Minibinder design against an ASCH domain-containing protein

The target is an ASCH domain-containing protein from Bacteria candidate phyla.

Target sequence: MENKIIKLRFREENREIFEAIRTGRKTVETRAATERYQNIQPGDTLVLVCRKDQCIKQILAVKIFKSITTLLQQYQVQQIHPKLKTEEELKELYYSFPGYQAKIAQYGLVAMELG

Starting binder sequence: NNYANANAAGFSREEVLEQVEDLAEELRRDEGIRLSPAEVRELAEELYEAGKGYTDEEMQEALDEMRRRIIAAARQ

Folding the sequences together gives this model.
């Protein structure tokens, strides 16, 4: 009982992303590093849910970044969001979510490398 | 939604119900708490209405808060 389970839910509209993770085409997932993510560590289990479909991934590495800019020194934009091409597009997307810019400024970003 | 812009459709009523049903099963399994079908429907409708405009992350956060609230109520 030492490993934690973290759930991530995807609406049907985002099914392509869920499938990309499930099939291994997308191997990194990022989120504002809010309280949900404060104690995650390699070996923890990520459960992804889309409608009635679920898949399980293991977290292989956890990295914290202060900003989208520093995150993108490690990862290509397409690894974060397969439909985006530029840092500016990613900022526009993330900052369009209510309160997410403030969450990123306060907590930074977590990147979970998956296997 | 964490992956689509502001024009994206939200979670449907059916999607929200499925998520609250999943939470109900988790509560039964992990906490021994049993929600009636009527309670599940009420929670799902409340969440659907409150969650118009939620990202995928916000929906998960709302489900986590609902879980905490139900557990706290059951322990009183």
């Amino acid at each position: 009982m030492e490993n934690k389970i973290i759930k991530l839910r995807f609406r049907e509209e985002n099914r392509e992303i869920f499938e990309a993770i499930r099939t291994g085409r997308k191997t990194v997932e990022t989120r504002a590093a809010t309280e949900r993510y404060q104690n995650i560590q390699p070996g923890d289990t990520l459960v992804l849910v889309c409608r009635k479909d679920q898949c399980i991934k293991q977290i292989l590495a956890v990295k914290i970044f202060k900003s989208i800019t520093t995150l993108l020194q490690q990862y290509q934009v397409q690894q974060i969001h397969p439909k985006l091409k530029t840092e500016e597009e990613l900022k526009e997307l993330y900052y369009s979510f209510p309160g997410y810019q403030a969450k990123i400024a306060q907590y930074g970003l977590v990147a979970m490398e998956l296997g | 939604n964490n992956y689509a812009n502001a024009n994206a459709a939200g979670f449907s009523r059916e999607e929200v119900l499925e998520q609250v049903e999943d939470l109900a099963e988790e509560l039964r399994r992990d906490e021994g708490i049993r929600l009636s079908p009527a309670e599940v429907r009420e929670l799902a409708e409340e969440l659907y209405e409150a969650g118009k405009g939620y990202t995928d992350e916000e929906m998960q956060e709302a489900l986590d808060e609902m879980r905490r609230r139900i557990i706290a109520a059951a322990r009183q």

All structures here are computed, and every statement about binding is a prediction drawn from a modeled interface, not a measurement.

The first mutant, E18→Y + E26→G, is expected to hurt binding. E18, on the binder's first helix, forms a salt bridge with target R51 and rests against K52. Tyrosine touches both but cannot pair with their charge. Farther along the helix, E26 only grazes target K7, and glycine makes no lasting contact. The lost salt bridge is a plausible cause, though glycine may also weaken the helix. The starting design remains the current lead.

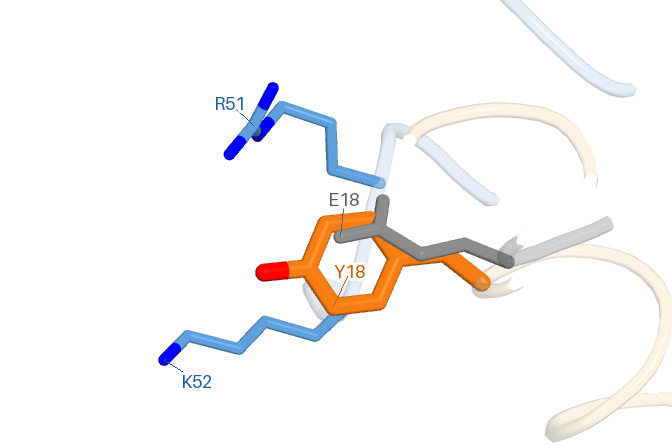
E18→Y beside target R51 and K52, with the old side chain in gray, the new one in orange and target residues in blue. Each close-up shows one of several predicted models, with close polar atoms joined by dashes; only those that persist from model to model count as bonds in the text.

E14→D + Q60→K is expected to hurt badly. In the current lead, E14 on the first helix also pairs with target R51, while Q60 on the third helix lies against target K7 and R9 and hydrogen-bonds to R9. The mutant cannot be placed reliably on the target. Aspartate may fall short of R51, and lysine may be repelled by its basic neighbors, but the two effects cannot be separated.

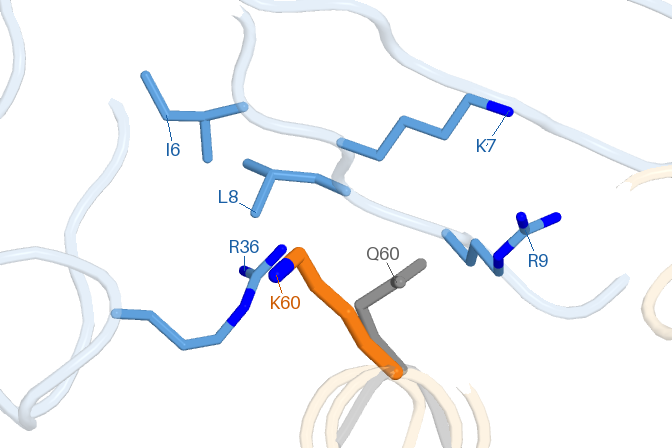
Q60→K laid onto the earlier pose, near target K7, L8, R9 and R36.

Q60→L alone is also predicted to hurt severely, and its binding mode is uncertain. Leucine is similar to glutamine in size but cannot hydrogen-bond to target R9. Like lysine, it lacks an acceptor group, which suggests that this position needs one.

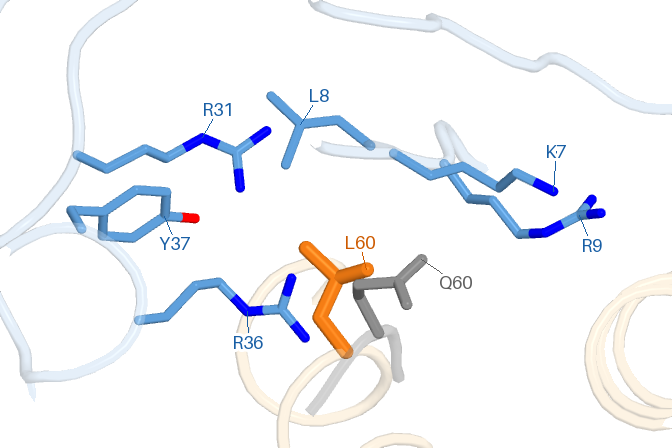
Q60→L near target K7, R9, R31 and R36.

With E18→R, the expectation is again a heavy loss. The acid that pairs with target R51 becomes a positive charge facing R51 and K52, and no dependable pose emerges. Repulsion would explain why arginine fares worse than the neutral tyrosine tried here.

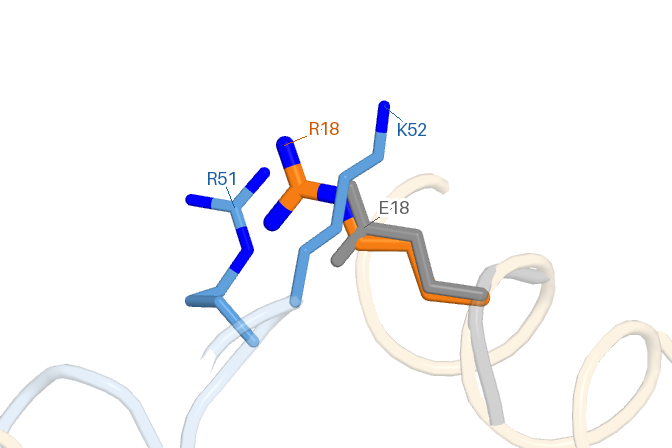
E18→R laid onto the earlier pose, beside target R51 and K52.

A9→E is expected to hurt. A9, in the binder's opening loop, hydrogen-bonds to target R11 through its backbone, whereas glutamate keeps no consistent contact. Binder E14 and E18 gain packing on target R51, but N1 and D56 lose their packing on R11, and D64 loses its salt bridge to target R36. The damage seems to come from a wider readjustment of the interface.

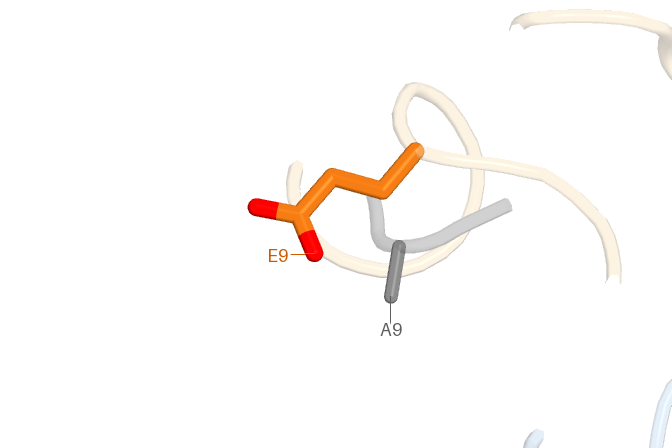
A9→E, with the old binder laid onto the new pose and no target residue near enough to draw.

A4→R + A9→L is expected to make little difference, and the current lead stays. Loop position 4 only brushes target L93 and F97 with either residue. Leucine at 9 gives up the backbone bond to target R11, so that bond appears dispensable, at least in this pairing. Binder Y3 trades target F10 and I17 for L93, and Q60 gains contact with target R36.

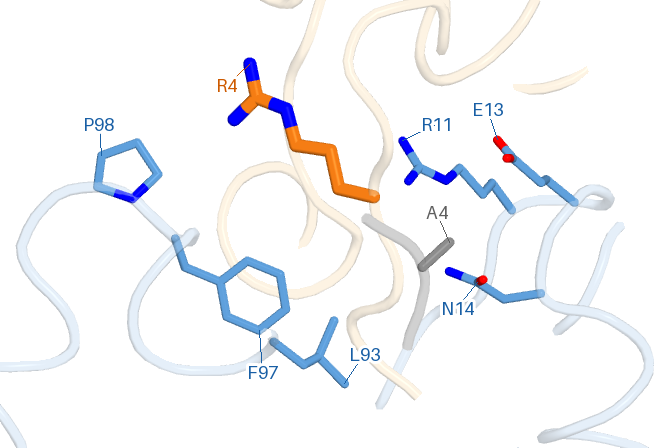
A4→R near target E13, N14, L93 and F97.

A large setback is predicted for E15→K. E15, on the first helix, hydrogen-bonds to the backbone of target E12 and lies against R51. With lysine, the model finds no convincing placement, perhaps because a positive charge is unwelcome between target R11 and R51.

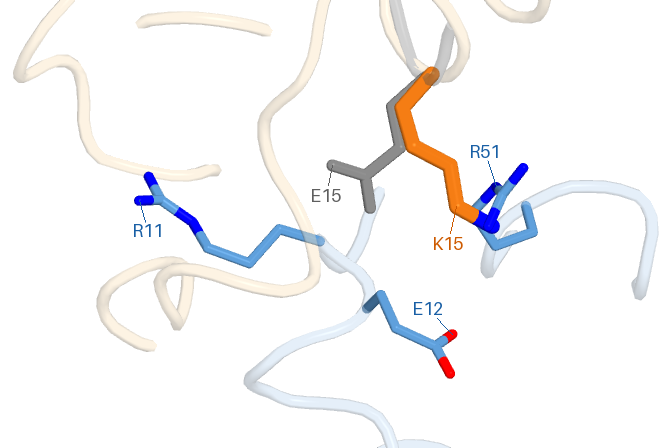
E15→K laid onto the earlier pose, near target R11, E12 and R51.

A4→E should neither help nor hurt, according to the model. Like alanine, glutamate merely skims target E13, N14, L93 and F97, and the only contact lost is between binder N1 and target R11. In this pose, position 4 seems too loosely engaged for charge to matter.

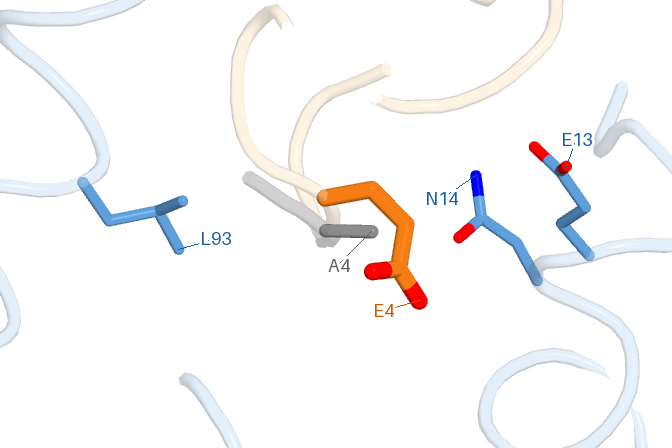
A4→E near target E13, N14 and L93.

Q19→H + E57→K is expected to hurt greatly. Q19, on the first helix, rests on target R9. E57, on the third, forms a salt bridge with target R31 and both packs against and hydrogen-bonds to Y37. The mutant has no trustworthy pose. Charge reversal next to R31 is the obvious suspect, although histidine may contribute.

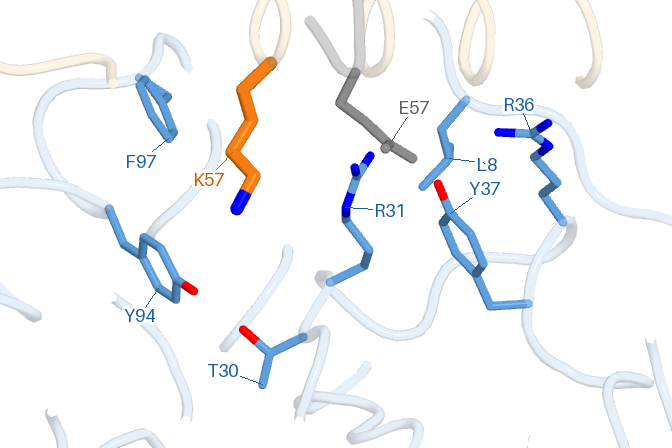
E57→K among target R31, R36, Y37 and F97.

E18→V is expected to hurt. Valine keeps contact with target R51 and K52 but loses the salt bridge. Binder Y54 and D56 also lose backbone-mediated hydrogen bonds to target R11, despite a few new contacts elsewhere. Tyrosine, arginine and valine together suggest that position 18 needs its negative charge and that packing is no substitute.

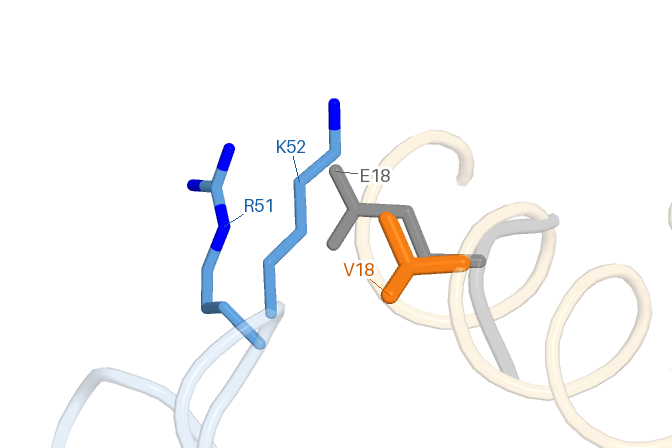
E18→V beside target R51 and K52.

For D64→G, the prediction is that it hurts considerably. D64, on the third helix, forms a salt bridge with target R36, and without it the binder's placement becomes unclear. Glycine both removes the charge and favors a looser helix, and either could matter.

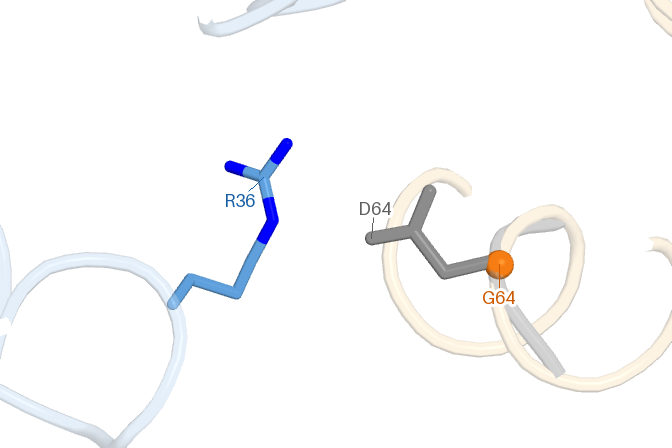
D64→G laid onto the earlier pose, beside target R36.

E57→R is likewise expected to hurt badly, leaving no well-defined complex. It puts arginine where glutamate engages target R31 and Y37. This single substitution shows that a positive residue at 57 is enough for a large predicted loss, probably through repulsion from R31 and nearby R36.

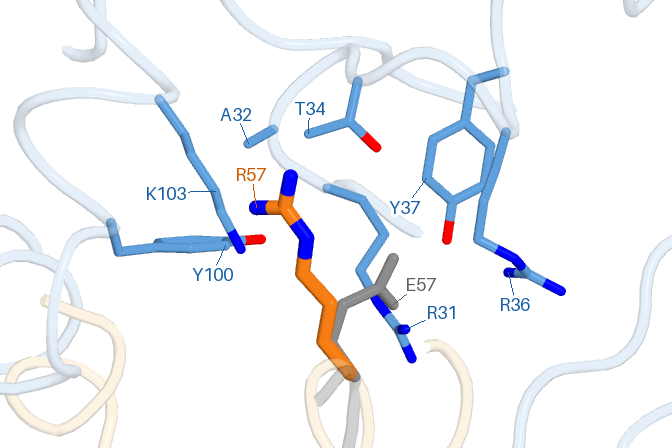
E57→R laid onto the earlier pose, near target R31, R36, Y37 and Y100.

Y3→L is expected to hurt. From the opening loop, Y3 reaches into a pocket lined by target F10, I17, K26, E29 and H81, with a hydrogen bond to E29 and a backbone one to H81. Leucine leaves this pocket and touches only target L84. A new salt bridge from binder E26 to target R9 does not compensate. The pocket apparently suits an aromatic ring with a polar tip.

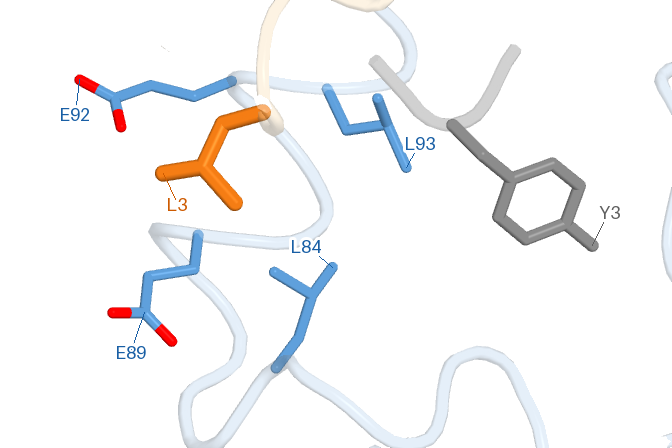
Y3→L, with the old binder laid onto the new pose, near target L84, E89, E92 and L93.

The model expects Q19→V + T55→D to hurt. Valine still touches target R9, but aspartate at 55, just before the third helix, loses threonine's contact with target F97. Binder D56 gains a salt bridge to target R31, while D22 loses one to K7 and Y54 loses its backbone bond to R11. A charge may be a poor match for the F97 ring, though neither substitution is tested alone.

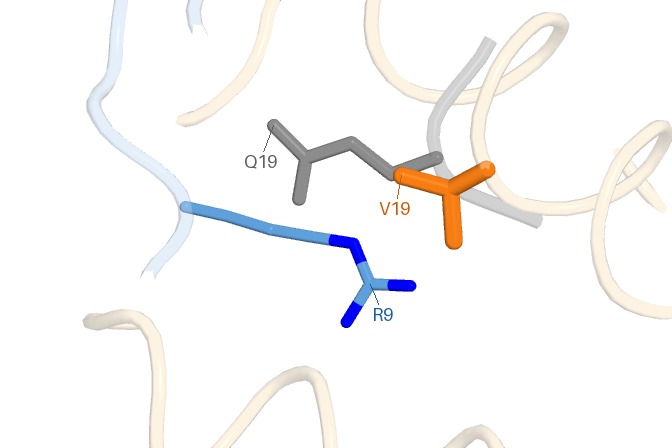
Q19→V beside target R9.

E26→D is expected to help. Where glutamate hardly reaches target K7, aspartate forms a salt bridge with it. Binder Q60 gains packing on target R36, while N1 and Q19 lose packing on R11 and R9, respectively. The shorter side chain probably holds the same charge in a better position. This mutant becomes the current lead.

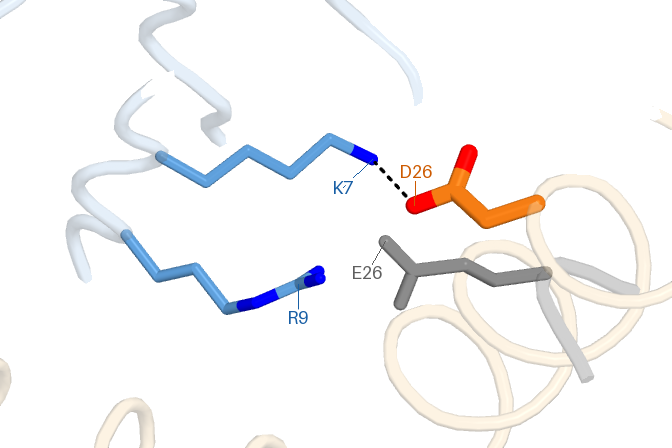
E26→D beside target K7 and R9.

On this background, N1→L + D22→N is expected to hurt sharply, and the pose is no longer reliable. N1, at the binder's tip, makes only glancing contact with target R31 and Y100. D22, on the first helix, forms salt bridges with target K7 and R9 and hydrogen-bonds to Q54. Neutralizing it is the likelier cause, but leucine's share is unknown.

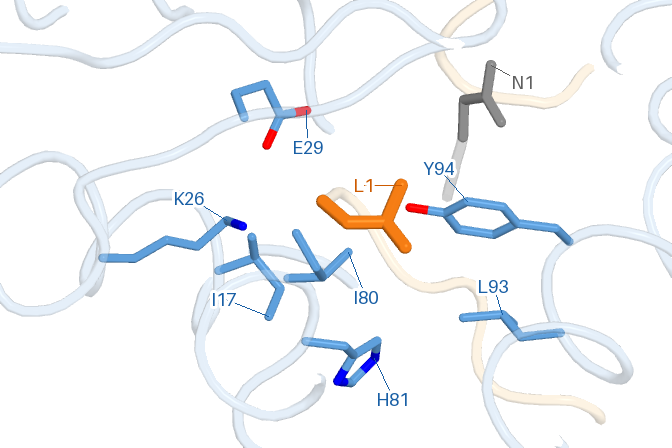
N1→L laid onto the earlier pose, near target I17, E29, H81 and Y94.

F11→M is also predicted to hurt a great deal. Binder F11, in the loop before the first helix, lies against target F10 and R11. Methionine keeps only R11, while binder Q19 regains contact with target R9. The rigid ring may help organize the loop, but these modest contact changes do not account for so large a loss.

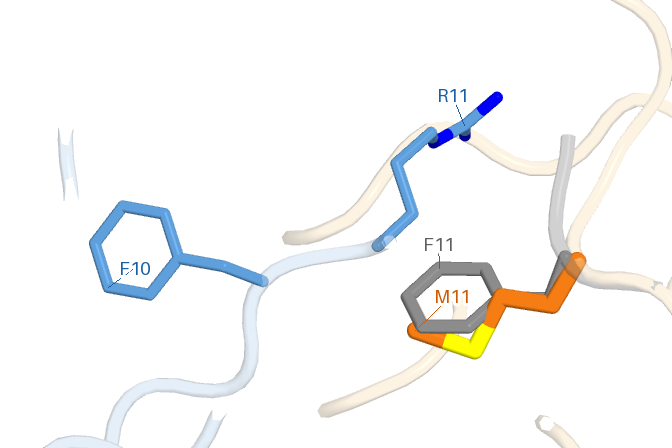
F11→M beside target F10 and R11.

A4→Y + Q19→W is expected to help, and it becomes the current lead. Before the change, A4 touches target E13 and makes a backbone hydrogen bond to N14, while Q19 hydrogen-bonds to target R9 and the backbone of R51. Afterward the pose shifts. Y4 takes the pocket that Y3 holds in the starting design, packing against target F10, N14, I17 and H81, with a hydrogen bond to E29 and a backbone one to H81. W19 lies across target R9, F10 and R11, where its broad ring plausibly suits the arginine side chains. Binder N1 gains target P98 and N2 bonds to target E13 and N14. Among the losses are binder E14's salt bridge to target R51 and binder F11's contact with target F10. Neither substitution can be credited alone.

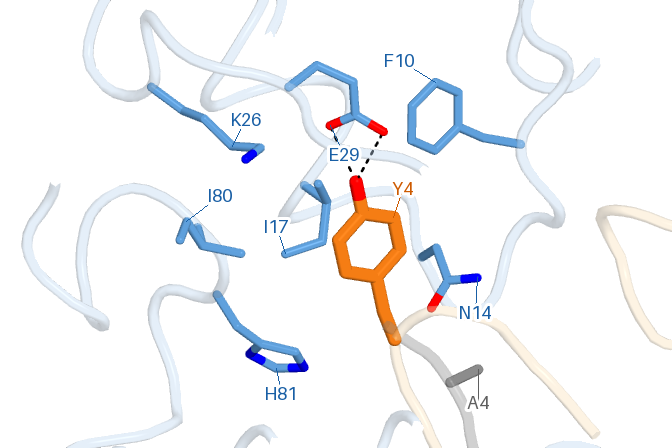
A4→Y among target F10, N14, I17, E29 and H81.

The best design overall carries A4→Y + Q19→W + E26→D. It is predicted to bind far better than the starting design, with a confidently modeled interface in which binder Y3 now sits against target R31, Y94 and Y100 and hydrogen-bonds to T30 and Y94.

Final binder sequence: NNYYNANAAGFSREEVLEWVEDLAEDLRRDEGIRLSPAEVRELAEELYEAGKGYTDEEMQEALDEMRRRIIAAARQ

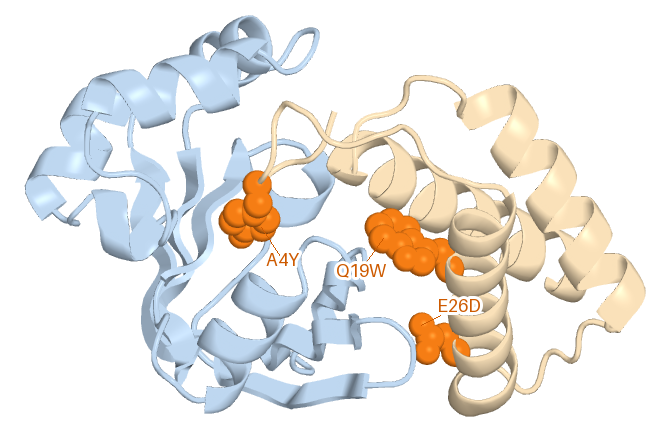
The final complex, with the target in pale blue, the binder in pale orange and side chains that differ from the start as orange spheres.

The predictions favor a binder that meets this target's basic surface with well-placed acids: binder E18 against target R51, D22 and D26 against K7 and R9, D56 and E15 against R11, E57 against R31 and Y37, and D64 against R36. Position 60 does best as glutamine, hydrogen-bonding to target R9. They also favor aromatic residues, with a tyrosine from the binder's opening loop in the pocket formed by target F10, I17, E29 and H81, phenylalanine at binder position 11 and, at least alongside Y4, tryptophan at 19 over target R9 to R11. They disfavor positive charges at binder positions 15, 18, 57 and 60, neutral replacements for salt-bridging acids, and aliphatic side chains in place of Y3, F11 or Q60.